Student: The target is a bacterial arsenate reductase: MALTIWHNPRCSKSRATLALIEAAGIDPEVRRYLDDPPSPAELGATLEALGLQPWELARMGEPLAAELGLSDLRRDATARDEWIAILSANPRLIERPVVITGDGRAALGRPPENVAGLL

The starting antibody Fv is: VH: EVQLVQSGAEVKKPGESLKISCKGSGYNFLFSFIGWVRQMPGKGLEWMGMISFFRSNKRYSPSFQGQVTISADKSITTAYLQWSSLKASDTAMYYCARIEFLGMAVVSDPWGQGTLVTVSS VL: DIVMTQTPLSSPVTLGQPASISCRSSQSVEDEDGYNYLSWLQQRPGQPPRLLIYKGDERASGVPDRFSGSGAGTDFTLKISRVEAEDVGVYYCMQEKQFPFTFGGGTKVEIK

Here is the predicted structure of the unmutated complex.
């Protein structure tokens, strides 16, 4: 089974999610998304697979979110592409870990057990 | 080859207004910040505030809130620092720096060459 | 505000000998993921500041390997393994954990 994890090795949820995947006997593709950010197109497809709007994947507690004024940005269809562009350009704002299957399913590993259904 | 070029030195009298500039080039500054730093003669460095070209969101250090105005014009990739009424205590070197949020790091690089402001009667 | 305290204030050094500069913060500059938001800057006489170290221990591009950073949390050190004439200047630590960003008071390195 093809599996990709958007991984931050310093994040405990990301490490625990990776451990669950490995315990299931899967050797996932580990994407260091902070150094290799998803493109806007890739992020859009991932959000649809997650069933999330981009502002729901945004780490709004991150100081950069406040410093960019994201609390004032509309959270509706008119702003969706702008949110996606912001997250793609500022990957520290993307909540982690995201797990994506080769057949286009995805889950956010918060808590890590959320990815169990993909395994 | 990212560069920040500041406006030239200024000699002013107390009570006069002043606006100095910091122009960026060689990079897409949309999500970068330009920060302003004061260095009084013979003293250390002090962050004054910062601004992004994205929505012109800005922050001031508390001791500079209400003392200066920071602004930006993204069409020419330029940040500004301005005083409505200069004091002799505003005599200092003023630097701008690009603040970049790279992954999980904050990097202040490059720095402008500095603008010396002298306020004397 | 996070207060940054540097020691020593002045570090006269014989050419070729090491220098060590300490920086302590009033609260941790380490985030929940263990990233340290601590930079070291060099200001040569008459010049703007120059980034030497970021993340507490990462050398910026073009910085000689005689400069090294170490530490975590509230206690950081900059070391120059063999001081050269061009290293004369004032060295500042700076935290970027939270705004306002704050500097240490500076350490003057000079040749005796």
């Amino acid at each position: 089974m093809a599996l990709t994890i958007w991984h931050n090795p310093r994040c405990s949820k990301s490490r625990a999610t990776l451990a669950l995947i490995e315990a299931a006997g899967i050797d996932p593709e580990v994407r260091r998304y902070l150094d290799d950010p998803p493109s806007p197109a890739e992020l859009g497809a991932t959000l649809e697979a997650l069933g999330l709007q981009p502002w729901e994947l945004a780490r709004m507690g991150e100081p950069l979110a406040a410093e960019l004024g994201l609390s004032d940005l509309r959270r509706d269809a008119t702003a969706r592409d702008e949110w996606i562009a912001i997250l793609s350009a500022n990957p520290r704002l993307i909540e982690r870990p995201v797990v994506i299957t080769g057949d286009g399913r995805a889950a956010l590993g918060r808590p890590p057990e959320n990815v169990a259904g993909l395994l | 080859e990212v560069q920040l070029v500041q406006s030239g030195a200024e000699v002013k009298k107390p009570g006069e207004s002043l606006k100095i500039s910091c122009k960026g080039s060689g990079y897409n500054f949309l999500f970068s910040f330009i920060g302003w730093v004061r260095q009084m003669p013979g003293k250390g460095l002090e962050w004054m505030g910062m601004i992004s070209f994205f929505r012109s969101n800005k922050r001031y250090s508390p001791s500079f809130q209400g003392q200066v105005t920071i602004s930006a014009d993204k069409s020419i990739t330029t940040a500004y620092l301005q005083w409505s009424s200069l004091k002799a205590s505003d005599t200092a070197m003023y630097y701008c720096a690009r603040i970049e949020f790279l992954g999980m790091a904050v990097v202040s690089d490059p720095w402008g060459q500095g603008t010396l402001v002298t306020v004397s009667s | 505000d996070i207060v940054m305290t540097q020691t020593p204030l002045s570090s006269p050094v014989t050419l070729g000998q090491p220098a060590s500069i300490s920086c302590r913060s009033s609260q941790s500059v380490e985030d929940e993921d263990g990233y340290n938001y601590l930079s070291w800057l060099q200001q040569r006489p008459g010049q703007p500041p120059r980034l030497l170290i970021y993340k507490g221990d990462e050398r910026a591009s073009g910085v000689p390997d005689r400069f090294s950073g170490s530490g975590a949390g509230t206690d950081f050190t900059l070391k120059i393994s063999r001081v050269e004439a061009e290293d004369v200047g004032v060295y500042y630590c700076m935290q970027e954990k939270q705004f306002p960003f704050t500097f240490g008071g500076g350490t003057k390195v000079e040749i005796k």

Tutor: All the structures and binding changes here are computed predictions, not measurements.

Student: Numbering sequentially along each chain, with H: for heavy, L: for light and no prefix for the target, what does L:G34Y do?

Tutor: Predicted binding is essentially unchanged, so the start remains our reference, the best design so far. This CDR-L1 residue hydrogen-bonds to target R10 through its backbone, which tyrosine can do as well as glycine.

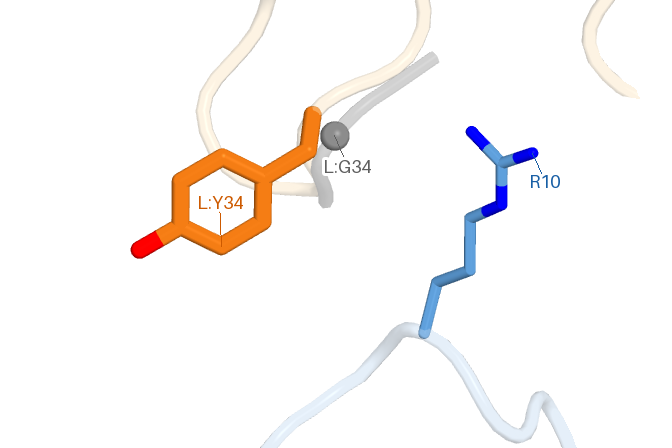
L:G34Y beside target R10, with the old residue in gray, the new in orange and the target in blue. Only one of the repeated predictions is pictured each time, with dashes for its possible hydrogen bonds; only those that persist from model to model count as bonds in the text.

Student: What about L:Y37N, in the same loop?

Tutor: It is expected to reduce affinity. The tyrosine only grazes target R92, and asparagine makes no stable target contact. Nearby, L:Y35 loses its hydrogen bond to target N8, so the ring may help position the loop.

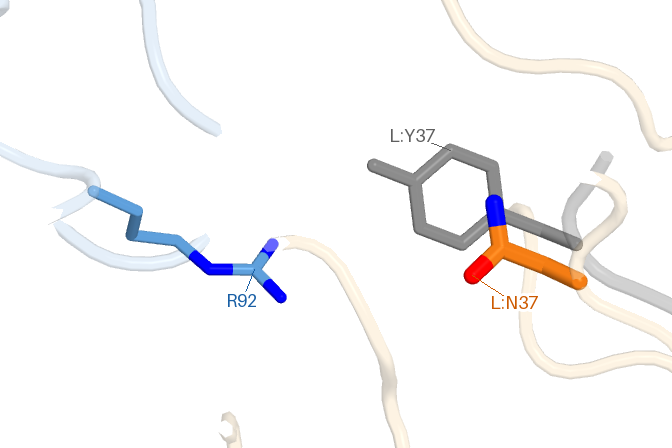
L:Y37N with target R92.

Student: And H:G103W, in CDR-H3?

Tutor: That design is predicted to bind far worse. The glycine's backbone hydrogen-bonds to target R92, whereas with tryptophan no reliable binding arrangement emerges. Crowding is possible, but there are no trustworthy contacts to confirm it.

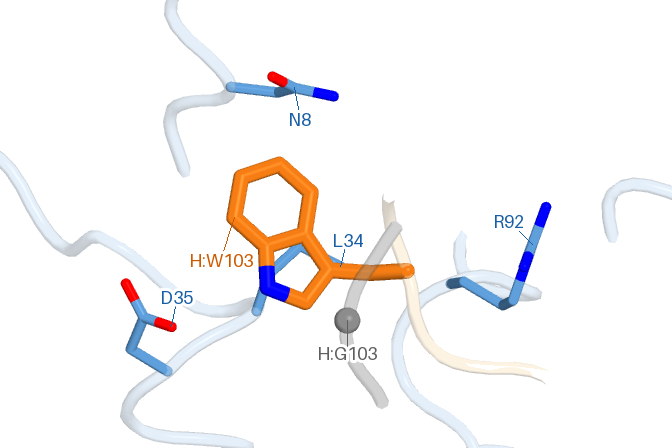
H:G103W with target N8, L34, D35 and R92.

Student: How does the smaller H:G103S compare?

Tutor: Predicted binding is again greatly reduced, and the geometry is uncertain. Since serine is small, bulk alone is an unlikely cause. The loop may need a backbone shape that glycine adopts more readily.

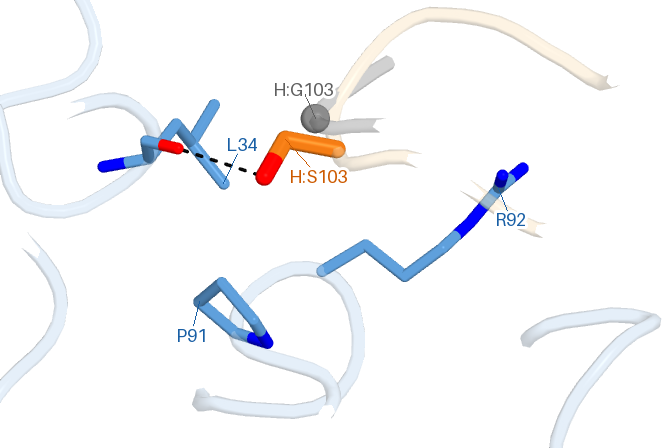
H:G103S with target L34, P91 and R92.

Student: What happens with a negative charge there, H:G103E?

Tutor: It too is predicted to diminish binding sharply. Glutamate could in principle pair with target R92, but the complex is too uncertain to show that. The reference keeps its glycine.

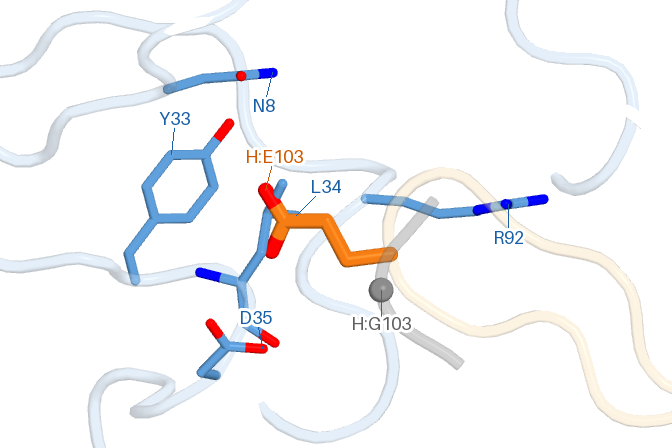
H:G103E laid onto the reference's pose, with target N8, Y33, L34, D35 and R92.

Student: How about H:N57H, in CDR-H2?

Tutor: Predicted affinity stays about level, so asparagine remains. It hydrogen-bonds to the backbone of target A66 and E67 and rests against E67 and L68. Histidine gives up the A66 bond, keeps the rest and adds contact with target G69, apparently an even trade.

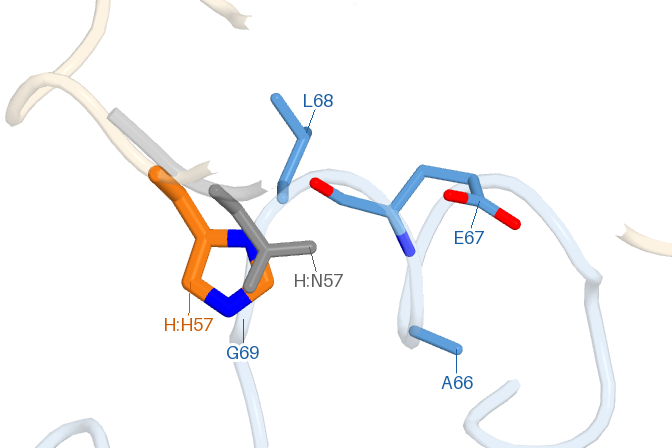
H:N57H with target A66, E67, L68 and G69.

Student: What does L:Y35W do in CDR-L1?

Tutor: It is predicted to diminish binding. The tyrosine hydrogen-bonds to target N8 and lies against R10. The tryptophan design cannot be placed with confidence, so a poor fit for the larger ring is only a guess.

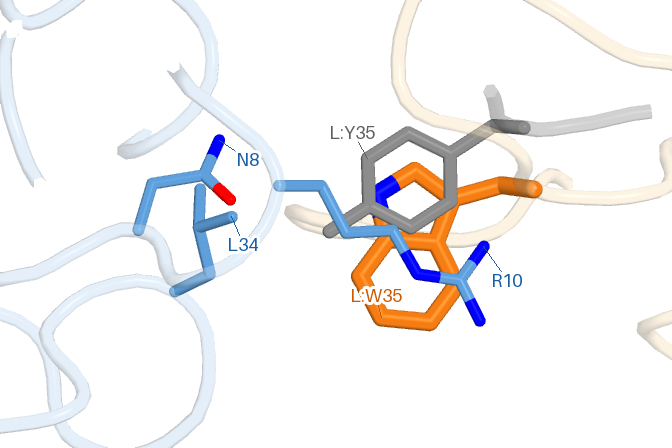
L:Y35W with target N8, R10 and L34.

Student: And H:F101Y, in CDR-H3?

Tutor: This mutation is expected to enhance affinity, and the design becomes the reference. The ring still sits against target L64 and R92, while the added hydroxyl hydrogen-bonds to target E67. The likely benefit is a polar partner gained without sacrificing packing.

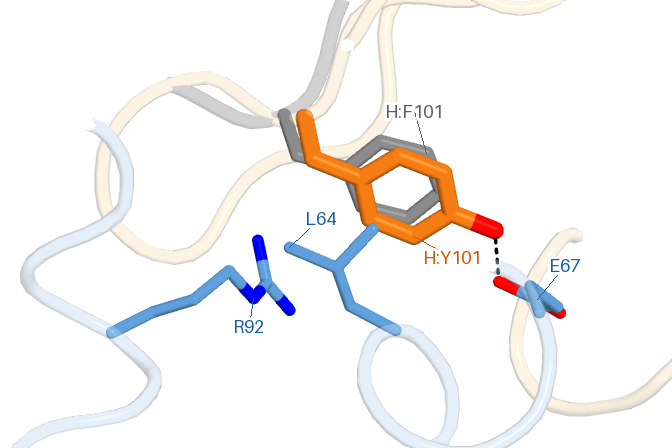
H:F101Y with target L64, E67 and R92.

Student: With H:Y101 in place, what about L:Y35V?

Tutor: Predicted binding is about the same, and the mutation is not kept. Valine still touches target R10 but cannot hydrogen-bond to N8 through its side chain, so that bond seems dispensable here. CDR-H3 also adjusts: a backbone bond to target R92 passes from H:G103 to H:L102, and H:M104 exchanges contact with R92 for R10.

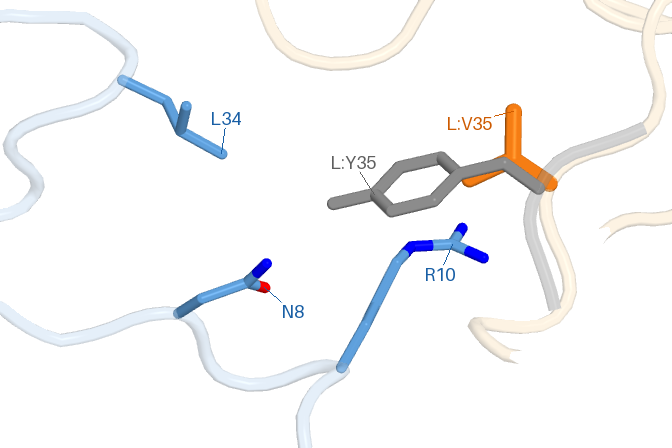
L:Y35V with target N8, R10 and L34.

Student: How does H:F33M, in CDR-H1, fare?

Tutor: It is predicted to bind worse. Phenylalanine covers target L64, E67 and L68 on a helical surface, while methionine retains only E67. A broad, rigid ring probably buries the two leucines better than a flexible chain. New contacts from H:N57 and H:Y101 do not appear to compensate.

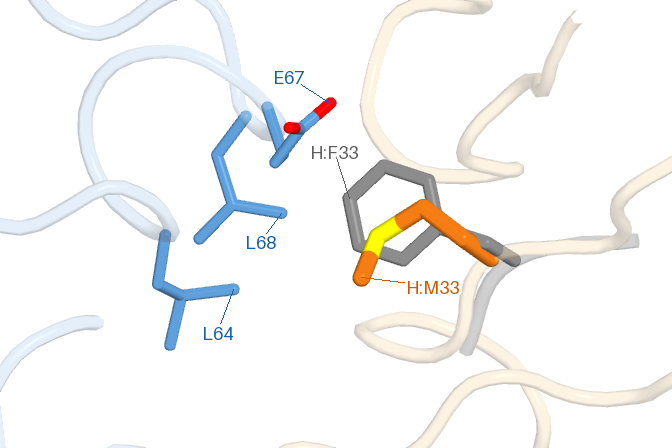
H:F33M with target L64, E67 and L68.

Student: And the same exchange in CDR-H2, H:F54M?

Tutor: Expected affinity hardly moves, so the reference stands. Methionine keeps contact with target I86 but loses L68, and H:F31 comes away from L68, I86 and N90. Meanwhile H:R55 settles against target L68 and hydrogen-bonds to the backbone of L68 and G69, which may offset those losses.

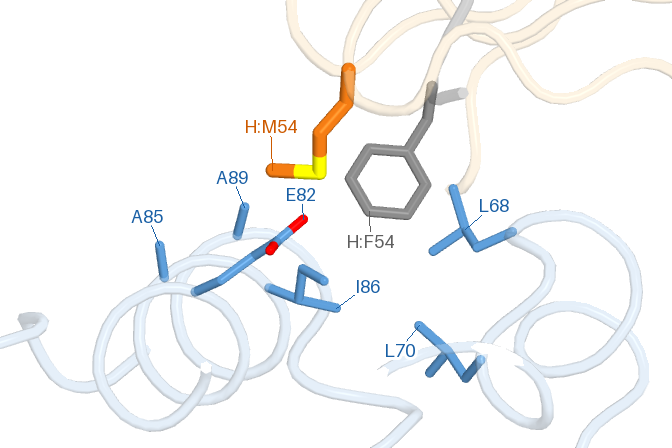
H:F54M with target residues including L68, I86 and A89.

Student: What about L:F99V, in CDR-L3?

Tutor: Predicted binding is improved, making H:F101Y + L:F99V the reference. Both side chains only brush target E67, so direct contacts do not explain the gain. H:L102 acquires a backbone hydrogen bond to target R92, hinting that the smaller residue lets CDR-H3 settle differently.

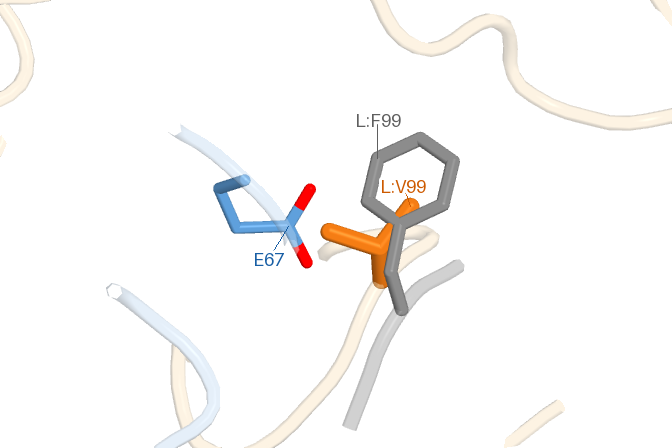
L:F99V with target E67.

Student: What does H:A105S do in CDR-H3?

Tutor: It leaves predicted binding roughly unchanged, and alanine stays. Either residue hydrogen-bonds to target R92 through its backbone, and the hydroxyl adds no target contact. The H:L102 bond to R92 disappears, which cautions against crediting that bond alone for the previous gain.

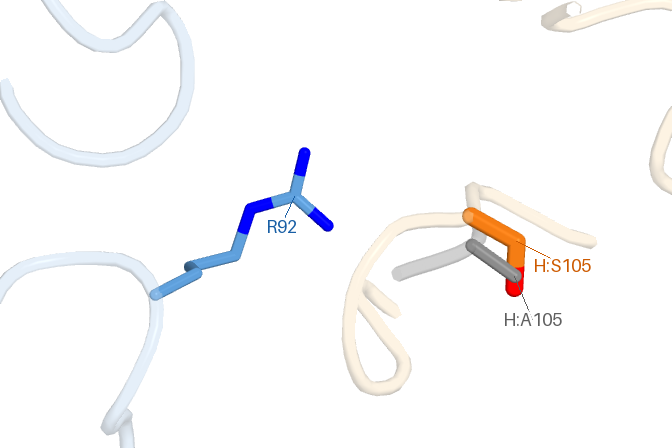
H:A105S with target R92.

Student: And H:G103P?

Tutor: It is predicted to boost binding, and it joins the reference. Going into this design, the glycine only skims target L34 and R92. Proline puts its nonpolar ring against L34, and L:D33 gains a backbone hydrogen bond to target R10. Proline may hold the loop in a suitable shape that glycine merely permits. However, tryptophan, serine and glutamate were assessed without H:F101Y + L:F99V, so the comparison is imperfect.

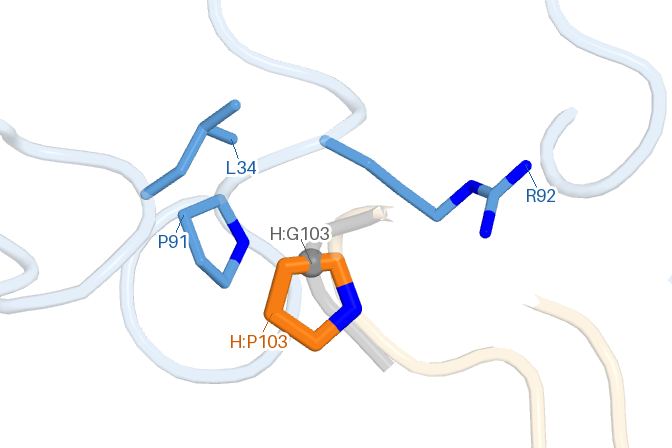
H:G103P with target L34, P91 and R92.

Student: What about proline in CDR-H1, H:F31P?

Tutor: That is expected to reduce affinity greatly. Phenylalanine spans a mostly nonpolar patch of target L68, I86, A89 and N90, while proline scarcely reaches N90. H:F54 also loses L68. The lost packing, perhaps with a distorted loop, seems to outweigh new bonds from H:R55 to the target's L68 backbone and E82 carboxylate.

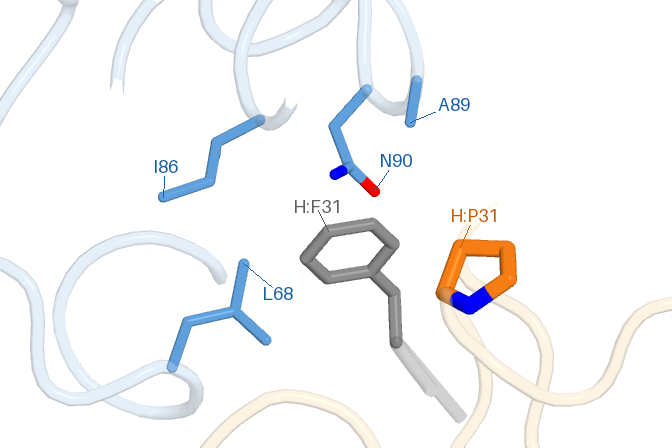
H:F31P with target L68, I86, A89 and N90.

Student: How does H:P103V fare?

Tutor: The design is predicted to bind far worse. Valine touches target L34 as proline does, but H:M104 loses L34 and L:D33 loses its hydrogen bond to target N8. New polar contacts, H:R55 to target E82 and L:Y35 to R10, do not rescue it. This suggests that proline's backbone geometry matters beyond its nonpolar contact.

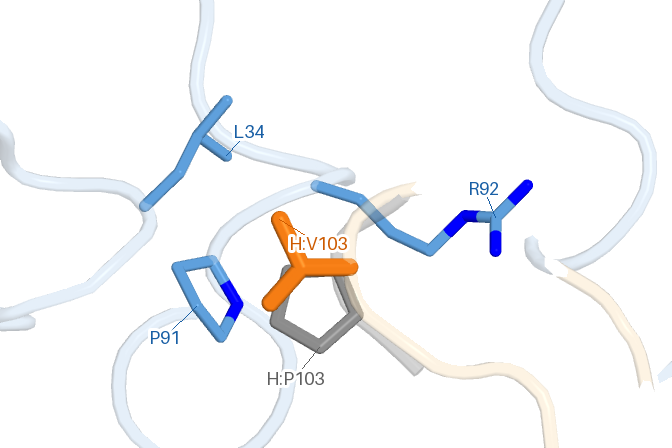
H:P103V with target L34, P91 and R92.

Student: Which design is best overall?

Tutor: H:F101Y + L:F99V + H:G103P, which is predicted to bind far better than the start and has a confidently modelled interface: VH: EVQLVQSGAEVKKPGESLKISCKGSGYNFLFSFIGWVRQMPGKGLEWMGMISFFRSNKRYSPSFQGQVTISADKSITTAYLQWSSLKASDTAMYYCARIEYLPMAVVSDPWGQGTLVTVSS VL: DIVMTQTPLSSPVTLGQPASISCRSSQSVEDEDGYNYLSWLQQRPGQPPRLLIYKGDERASGVPDRFSGSGAGTDFTLKISRVEAEDVGVYYCMQEKQVPFTFGGGTKVEIK

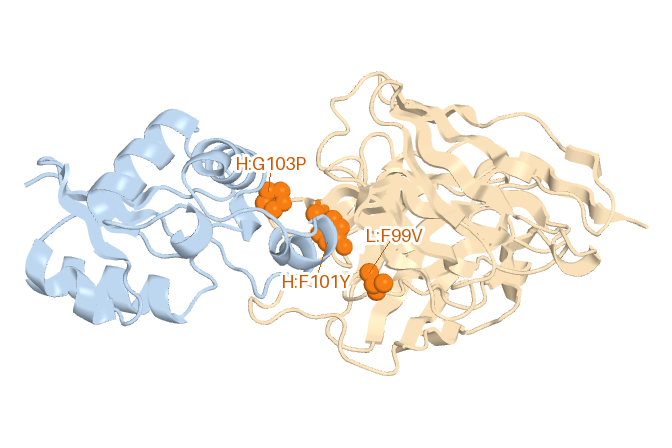
The whole final complex, with the target pale blue, the binder pale orange and the side chains of H:F101Y + L:F99V + H:G103P as orange spheres.

Student: So what does this target want from a binder?

Tutor: The predictions favor aromatic rings at H:31 and H:33, covering the target's nonpolar surface around L64, L68 and I86. Beside them, H:R59 forms a salt bridge with target E67. Tyrosine is preferred over phenylalanine at H:101, against target L64 and R92, although its E67 hydrogen bond is absent from the final complex.

They also favor proline at H:103 against target L34, with the backbones of H:L102 and H:A105 holding R92, and valine at L:99, probably for indirect reasons. In CDR-L1, L:D33 pairs with target R96 and bonds to N8 and R10, while L:Y37, worth retaining, ends up hydrogen-bonded to R92.

There is some latitude at H:54, H:57, H:105 and L:34, and L:35 accepts valine. The predictions argue against tryptophan at L:35, asparagine at L:37, proline at H:31, methionine at H:33, and tryptophan, serine, glutamate or valine at H:103.